# Fitting an antibody around a tryptophan in an Actinomadura sulfotransferase

A tryptophan sits at the start of a short strand, flanked by glycines, with a helix nearby. This is our site on a sulfotransferase family protein from Actinomadura (the sequence may be just one domain), and the binder is an antibody Fv.

Target: MNGLARSGTSTLIKRLLNGLQADFPGWSIARECSGRWVAKRCGWGALYGQSAAELRNRLDRFTGSEDAR

Starting design: VH: QVQLQQSGPELEKPGASVKISCKASGYTSTRAAYNWVKQSHGKSLEWIGLITSSGAFTSYNQKFRGKATLTVDKSSSTAYMDLLSLTSEDSAVYFCARKDRKDDEGEYWGSGTPVTVSS VL: DIELTQSPAIMSASPGEKVTMTCSASSSVEHVHWYQQKSGTSPKRWIYDTSKLASGVPGRFSGSGSGNSYSLTISSVEAEDDATYYCQQADQFPFTFGSGTKVEIK

Modelled complex:
């Protein structure tokens, strides 16, 4: 079991998490054991996605920073 | 301070629709969200949904999907809730509450809009 | 949906008494928030993030708890505390409120 998850997939997931966390610093970003991506912010609920891209899209729409212009 | 002015009381017949407004004034930003809450006469609070002040994100309580529609007008800092196909069970006071995403402490409530649906 | 159960539904207290009310969540949450509502008015956020007092809230109020069990305490009630107190979770959509604890001051 241990060796199976140590490939480029684990490195890619870590990079995607770090990117999301850097772009949305007020949110706690994680990938659940189920493979579901989650962003939580106290008092603002939780956002979910089946992929990092889907979660990012929801975070972008929720935060609205680019559209607020 | 942010102030929320809600539209006045509504008296409607079953089957009608109503549009409730919630205008924010004072120092406001586009980084906020409006929550809508129903309080039936003398009863607990029910969360209807949330819309961001940009209008780009909504989340509805499934109980109110098809009943309530949330919109915003960014230029006037006004949030709206449309209630469709009214029944007597929709008779309640409807509150809007605005919270800024960068101000964990600040949350402002309107005074409520009573809606009465008569038979 | 996360159901919040408040207890007691109604309580009476004399000025100076300590009162405690509880909020139980059907699933674990990180925080519970409390609102005060006086008759004929809108709710006001009273305690947020379990234990932080909103601006203008008297120091006799406190909140505590974790997981499934939370409480609001008034160390020495005053007449102005006559109100209904609602707990709320905002960890997951839909946000949900408890049914309220009505505090009547004699």
């Amino acid at each position: 079991m241990n060796g199976l998850a140590r490939s480029g997939t684990s490195t890619l997931i870590k990079r995607l998490l770090n990117g999301l966390q850097a772009d949305f610093p007020g949110w706690s970003i994680a990938r659940e054991c189920s493979g579901r991506w989650v962003a939580k912010r106290c008092g603002w609920g939780a956002l979910y996605g089946q992929s990092a891209a889907e979660l990012r899209n929801r975070l972008d729409r929720f935060t609205g920073s680019e559209d607020a212009r | 301070q942010v102030q929320l002015q809600q539209s006045g009381p509504e008296l409607e017949k079953p089957g009608a629709s109503v549009k409730i407004s919630c205008k924010a004034s004072g120092y406001t930003s586009t980084r906020a969200a409006y929550n809508w809450v129903k309080q039936s006469h003398g009863k607990s609070l029910e969360w209807i949904g949330l819309i961001t002040s940009s209008g780009a994100f909504t989340s509805y309580n499934q109980k109110f999907r098809g009943k309530a529609t949330l919109t915003v007008d960014k230029s006037s800092s006004t949030a709206y809730m449309d209630l469709l196909s009214l029944t007597s069970e929709d008779s309640a006071v409807y509150f809007c509450a605005r919270k800024d995403r960068k101000d964990d402490e600040g949350e402002y409530w309107g005074s409520g809009t009573p809606v009465t649906v008569s038979s | 949906d996360i159901e919040l159960t408040q207890s007691p539904a109604i309580m009476s207290a004399s000025p100076g008494e300590k009162v405690t009310m509880t909020c139980s969540a059907s699933s674990s949450v990180e925080h519970v928030h409390w609102y005060q509502q006086k008759s004929g008015t809108s709710p006001k956020r009273w305690i947020y993030d379990t234990s932080k007092l909103a601006s203008g809230v008297p120091g006799r109020f406190s909140g505590s708890g974790s997981g499934n069990s939370y409480s609001l305490t008034i160390s020495s009630v005053e007449a102005e505390d006559d109100a209904t107190y609602y707990c709320q979770q905002a960890d997951q959509f839909p946000f949900t409120f408890g049914s309220g604890t009505k505090v009547e001051i004699k």

Everything described here, structures and outcomes alike, comes from computer prediction and may not match real binding. Residues are numbered sequentially along each chain. The antibody's are marked VH or VL, and unmarked ones belong to the target.

The tryptophan is W44. Its strand continues through G45, A46, L47 and Y48, while the helix supplies R61, F62 and T63. Each mutant is built on, and compared with, the best design so far.

## VH F57->R

How does VH F57->R look for binding?

Prediction: Very poor; binding deteriorates sharply.

In CDR-H2, VH F57 rests against L47, R61 and F62. With arginine, the model cannot place the antibody reliably. Losing a hydrophobic ring and bringing positive charge near R61 could both contribute.

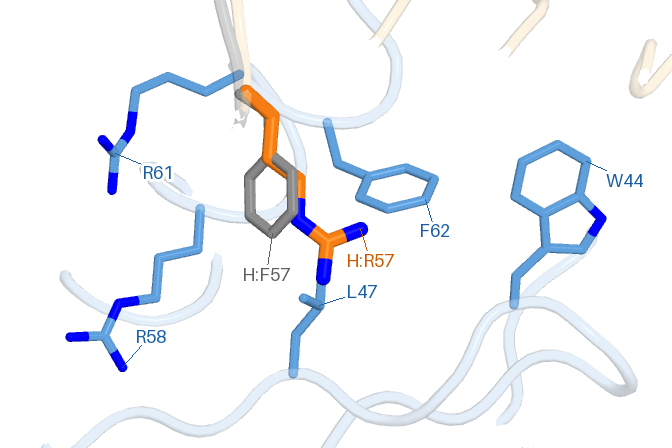
VH F57->R overlaid on the earlier pose near L47, R61 and F62, with the old side chain gray, the new one orange and target residues blue. In every panel, a dashed line is a polar contact in that particular model; some don't hold up in repeat predictions, and the text doesn't count them.

## VL D49->E

What binding outcome is expected from VL D49->E?

Prediction: Likely an improvement.

The CDR-L2 aspartate only grazes C42, whereas glutamate packs against it. The charge is unchanged, so the extra reach probably helps. This substitution is carried forward.

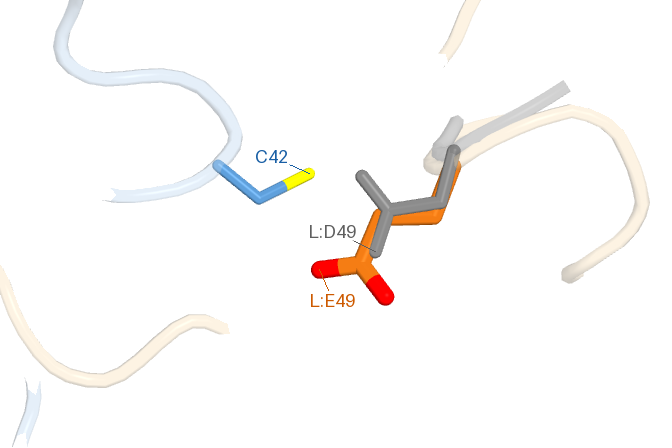
VL D49->E beside the target's C42.

## VH F57->T

Does VH F57->T favour or disfavour binding?

Prediction: It strongly disfavours binding.

The complex no longer has a dependable pose. Threonine is uncharged, but probably too small to span L47, R61 and F62 as the ring does.

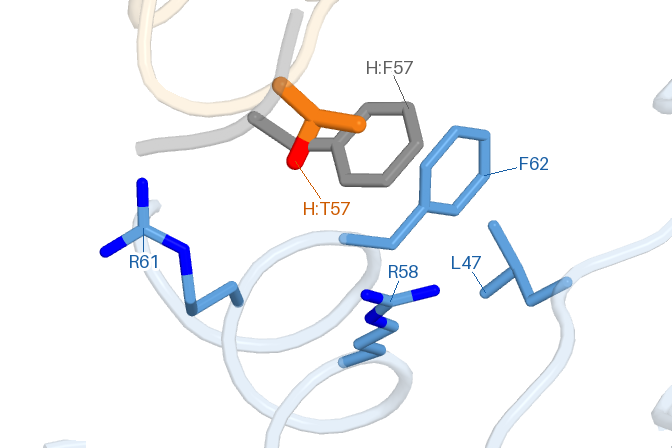
VH F57->T with L47, R58, R61 and F62.

## VH K99->I

How does binding fare with VH K99->I?

Prediction: Badly; it falls a long way.

VH K99, in CDR-H3, lies against W44, and in the starting design it also hydrogen-bonds to the G43 backbone. Isoleucine, which leaves the pose uncertain, has neither lysine's reach nor its polar tip.

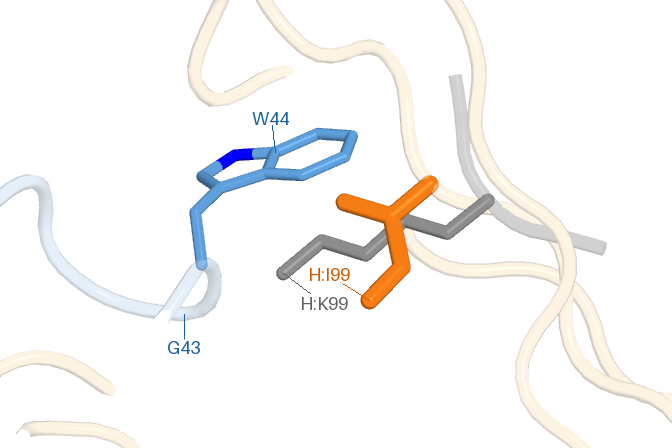
VH K99->I next to G43 and W44.

## VH F57->Y

What should we expect from VH F57->Y?

Prediction: Binding is likely comparable.

Tyrosine keeps the packing on L47, R61 and F62, suggesting that the aromatic ring matters and the hydroxyl adds little. Phenylalanine stays.

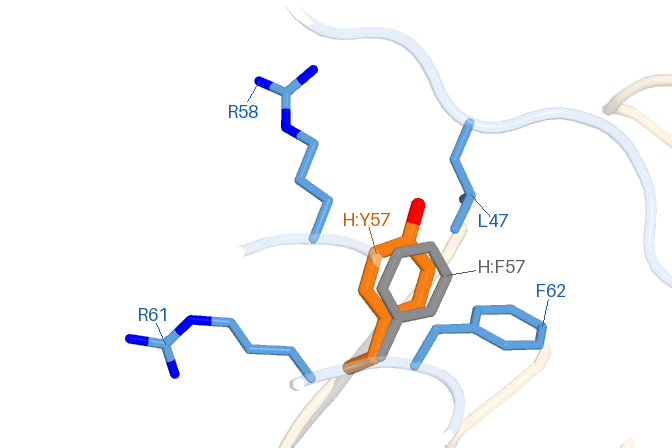
VH F57->Y among L47, R58, R61 and F62.

## VH A33->W

Does VH A33->W help or hinder binding?

Prediction: It hinders binding severely.

This CDR-H1 alanine sits directly against W44. Tryptophan yields no trustworthy pose, plausibly because there is no room for its bulk.

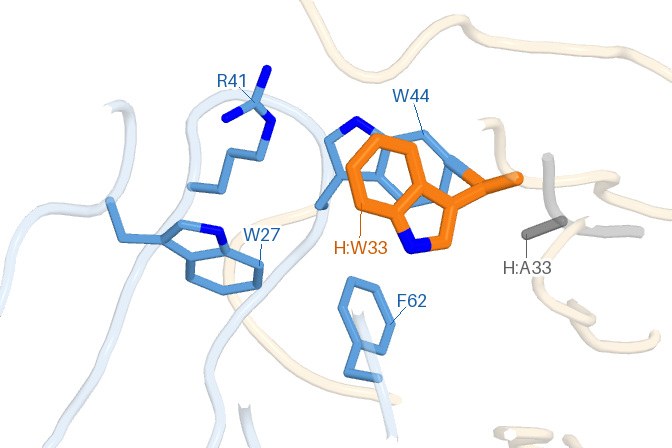
VH A33->W with the target's W27, R41, W44 and F62.

## VH F57->L + VL A90->L

How does VH F57->L + VL A90->L look?

Prediction: Very poor, with binding much weaker.

The model finds no convincing arrangement. VH loses its ring against L47, R61 and F62, while CDR-L3 gains bulk where VL A90 touches G43 and pairs backbone to backbone with G45. Either change could be responsible.

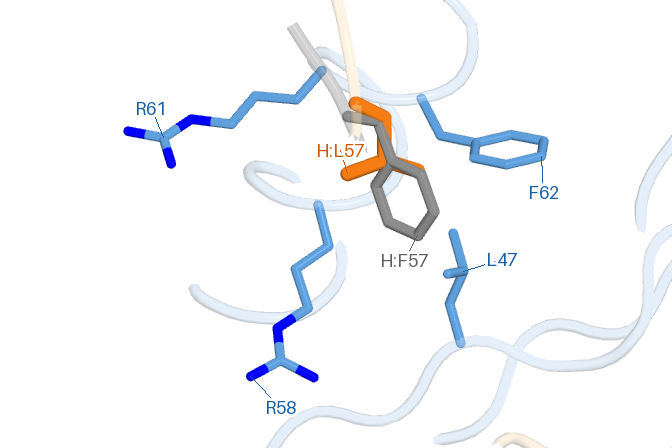
The VH F57->L substitution near L47, R58, R61 and F62.

## VH D100->Y + VL F93->L

What is the expected outcome of VH D100->Y + VL F93->L?

Prediction: Binding is likely to be greatly impaired.

Beforehand, VH D100 only brushes W44 and VL F93 covers G45. Afterwards, the pose is unresolved. Crowding by tyrosine or loss of the flat ring over glycine might explain it, but the pair cannot separate them.

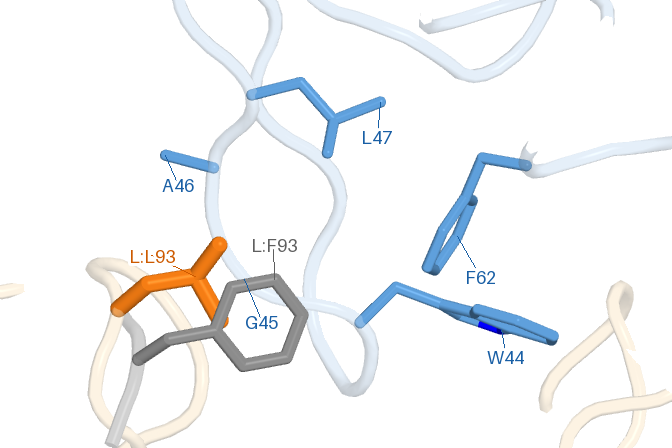
The VL F93->L substitution beside the W44 to L47 strand and F62.

## VH K99->P

Does VH K99->P work for or against binding?

Prediction: Heavily against it.

As with isoleucine, no reliable pose emerges. Proline cannot extend along W44 as lysine does, and it may also distort CDR-H3.

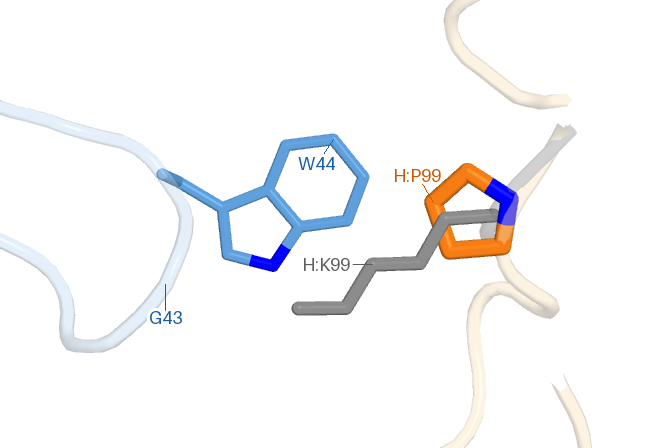
VH K99->P overlaid on the earlier pose, with G43 and W44.

## VH D100->S

How does VH D100->S look for binding?

Prediction: Unremarkable, with binding essentially unchanged.

Serine, like aspartate, hardly meets W44, so the negative charge seems dispensable here. The substitution is not kept.

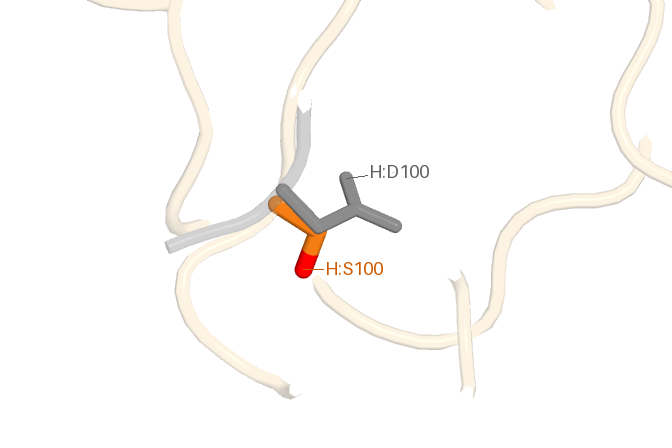
VH D100->S, with no target residue near enough to be drawn.

## VH R101->V

What binding outcome is expected from VH R101->V?

Prediction: Likely weaker.

In the best design so far, this CDR-H3 arginine packs on W44 and T63, makes a backbone hydrogen bond to R41 and forms a salt bridge with D67. Valine retains only the W44 contact, probably because it is too short to fill the space.

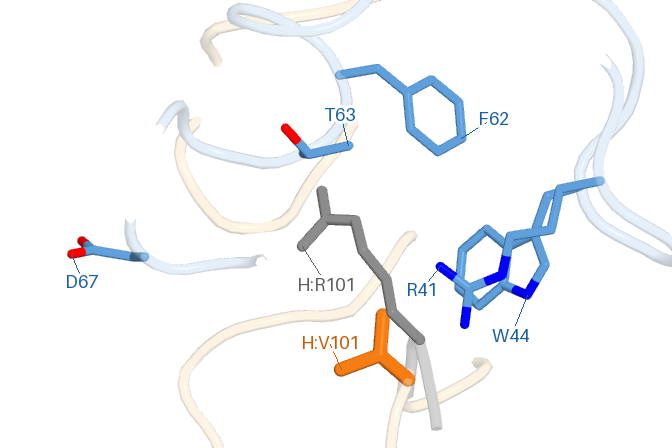
VH R101->V with R41, W44, F62, T63 and D67.

## VH A33->L

Does VH A33->L favour or disfavour binding?

Prediction: It disfavours binding.

The setback is smaller than with tryptophan, though the pose is again doubtful. Both results suggest that the space beside W44 suits only a small side chain.

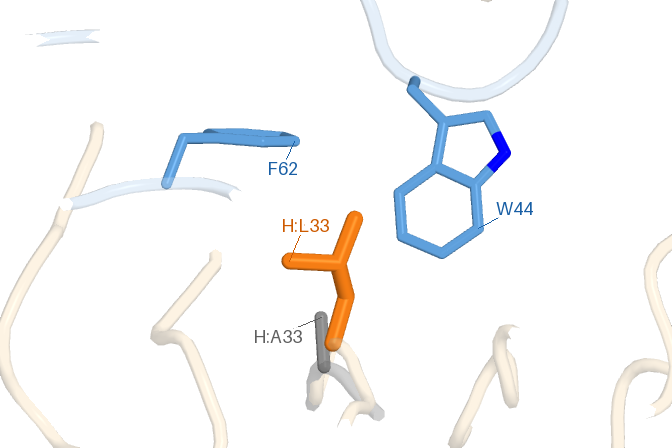
VH A33->L facing W44 and F62.

## VH A56->W

How does binding fare with VH A56->W?

Prediction: Very poorly; it drops steeply.

VH A56 tucks against R61 on the helix. Tryptophan can stack on arginine in principle, but here the model settles on no clear pose, perhaps because CDR-H2 is too close to accommodate it.

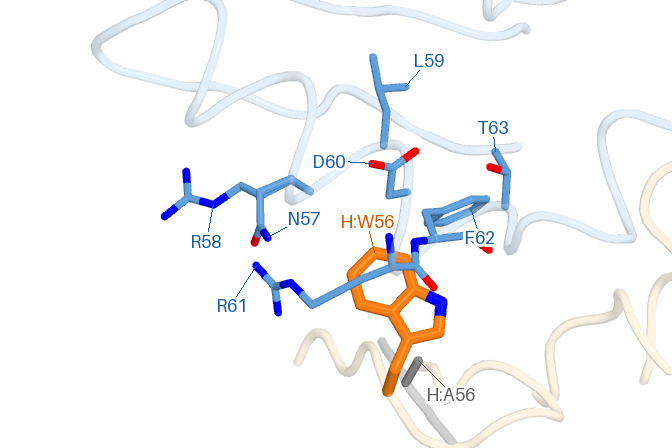
VH A56->W overlaid on the earlier pose, alongside target residues N57 to T63.

## VH R101->M

What should we expect from VH R101->M?

Prediction: Binding is likely much improved.

Methionine gives up the D67 salt bridge, keeps the R41 backbone bond and the packing on W44 and T63, and also packs on F62. A long, flexible, nonpolar side chain appears to suit this aromatic patch better than a charged one or a short one. It joins VL D49->E in the best design so far.

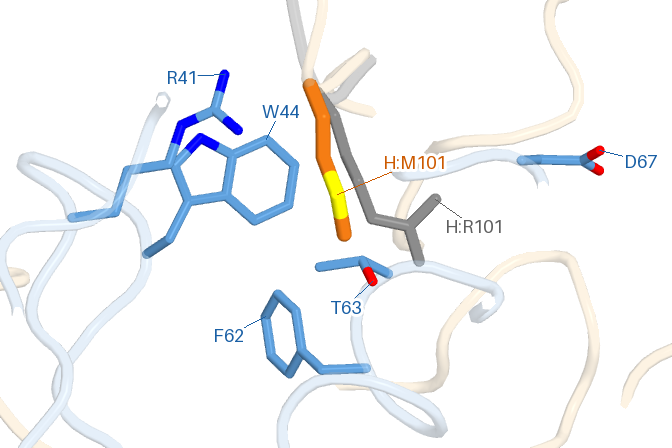
VH R101->M among R41, W44, F62, T63 and D67.

## VH D100->E + VL Q92->E

Does VH D100->E + VL Q92->E help or hinder binding?

Prediction: It helps.

VH E100 still only skims W44. In CDR-L3, VL Q92 has just a glancing contact with G45 and A46, whereas glutamate hydrogen-bonds to Y48. That bond is a plausible explanation, but neither substitution is tested alone. Both are carried forward.

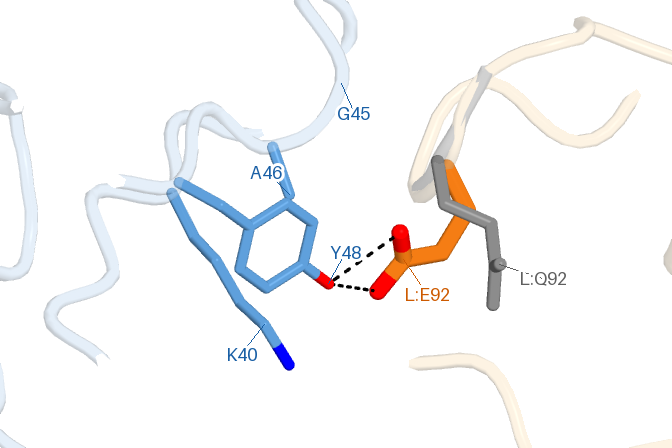
The VL Q92->E substitution with K40, G45, A46 and Y48.

## VH M101->L + VL F95->K

How does VH M101->L + VL F95->K look?

Prediction: Very poor; binding declines markedly.

Leucine keeps the R41 backbone bond and the W44 and T63 contacts, but trades packing on F62 for R41. VL K95 still touches W44 and bonds to the G43 backbone, yet loses the ring's contact with G45. VL F93 now also meets W44. The new contacts seem not to repay the lost packing, though the blame cannot be divided.

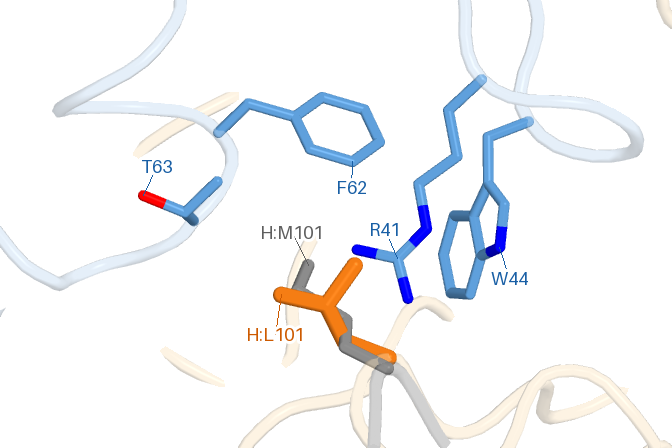
The VH M101->L substitution with R41, W44, F62 and T63.

## VL F93->V

What is the expected outcome of VL F93->V?

Prediction: Binding is likely impaired.

The phenylalanine lies over G45, while valine makes no consistent target contact. Also gone are the VL D91 backbone bond with A46, the VL E92 bond to Y48 and the VH M101 contact with T63. The ring may therefore steady the wider interface.

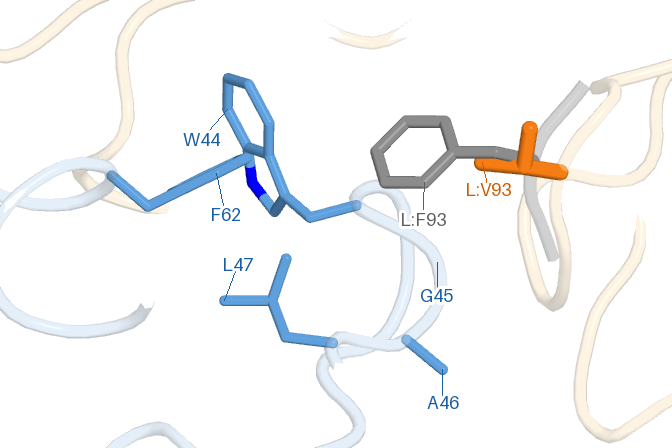
VL F93->V near W44, G45, A46, L47 and F62.

## VH M101->L + VL D91->N

Does VH M101->L + VL D91->N favour or disfavour binding?

Prediction: It disfavours binding.

Leucine again exchanges F62 packing for R41. VL N91 loses the backbone bond with A46 and only grazes the strand, and the VL E92 bond to Y48 disappears. A looser CDR-L3, a poorer fit by leucine, or both could be the cause.

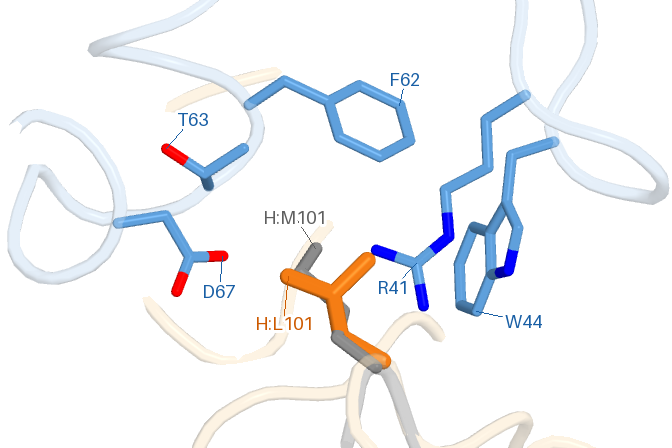
The VH M101->L substitution with R41, W44, F62, T63 and D67.

## The resulting design

The best design overall carries VH D100->E + VH R101->M + VL D49->E + VL Q92->E. It is predicted to bind far better than the starting design, and its interface is modelled with confidence.

Final design: VH: QVQLQQSGPELEKPGASVKISCKASGYTSTRAAYNWVKQSHGKSLEWIGLITSSGAFTSYNQKFRGKATLTVDKSSSTAYMDLLSLTSEDSAVYFCARKEMKDDEGEYWGSGTPVTVSS VL: DIELTQSPAIMSASPGEKVTMTCSASSSVEHVHWYQQKSGTSPKRWIYETSKLASGVPGRFSGSGSGNSYSLTISSVEAEDDATYYCQQADEFPFTFGSGTKVEIK

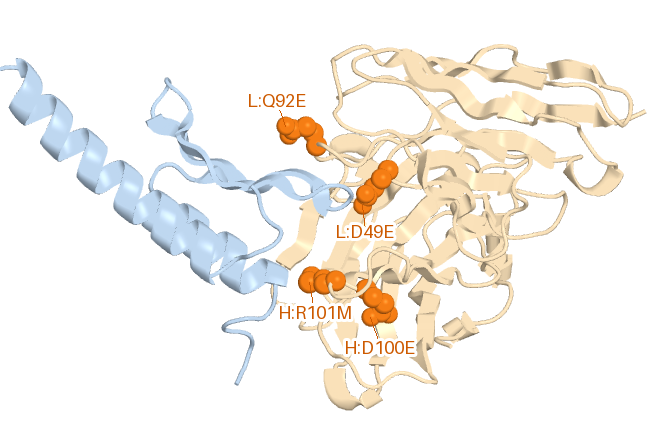
The whole final complex, with the target pale blue, the binder pale orange and side chains that differ from the start as orange spheres.

## What this target wants

The predictions favour a snug enclosure of W44: a small alanine at VH 33, a long lysine at VH 99 that also reaches the G43 backbone, and a flexible methionine at VH 101 that extends to F62 and T63. VL F95 completes the enclosure, although it is never changed alone.

At the helix, they favour phenylalanine or tyrosine at VH 57, bridging L47, R61 and F62, with alanine beside it at VH 56. Along the strand, the preferred design keeps backbone bonds from VL A90 and VL D91 and the VL F93 ring over G45. At the edges, glutamate at VL 49 reaches C42, and glutamate at VL 92 may help through Y48. VH 100 accepts serine as readily as aspartate.

The changes to avoid, as modelled, are added bulk at VH 33 or VH 56, loss of the ring at VH 57 or VL 93, and shorter branched or rigid replacements for the long side chains beside W44.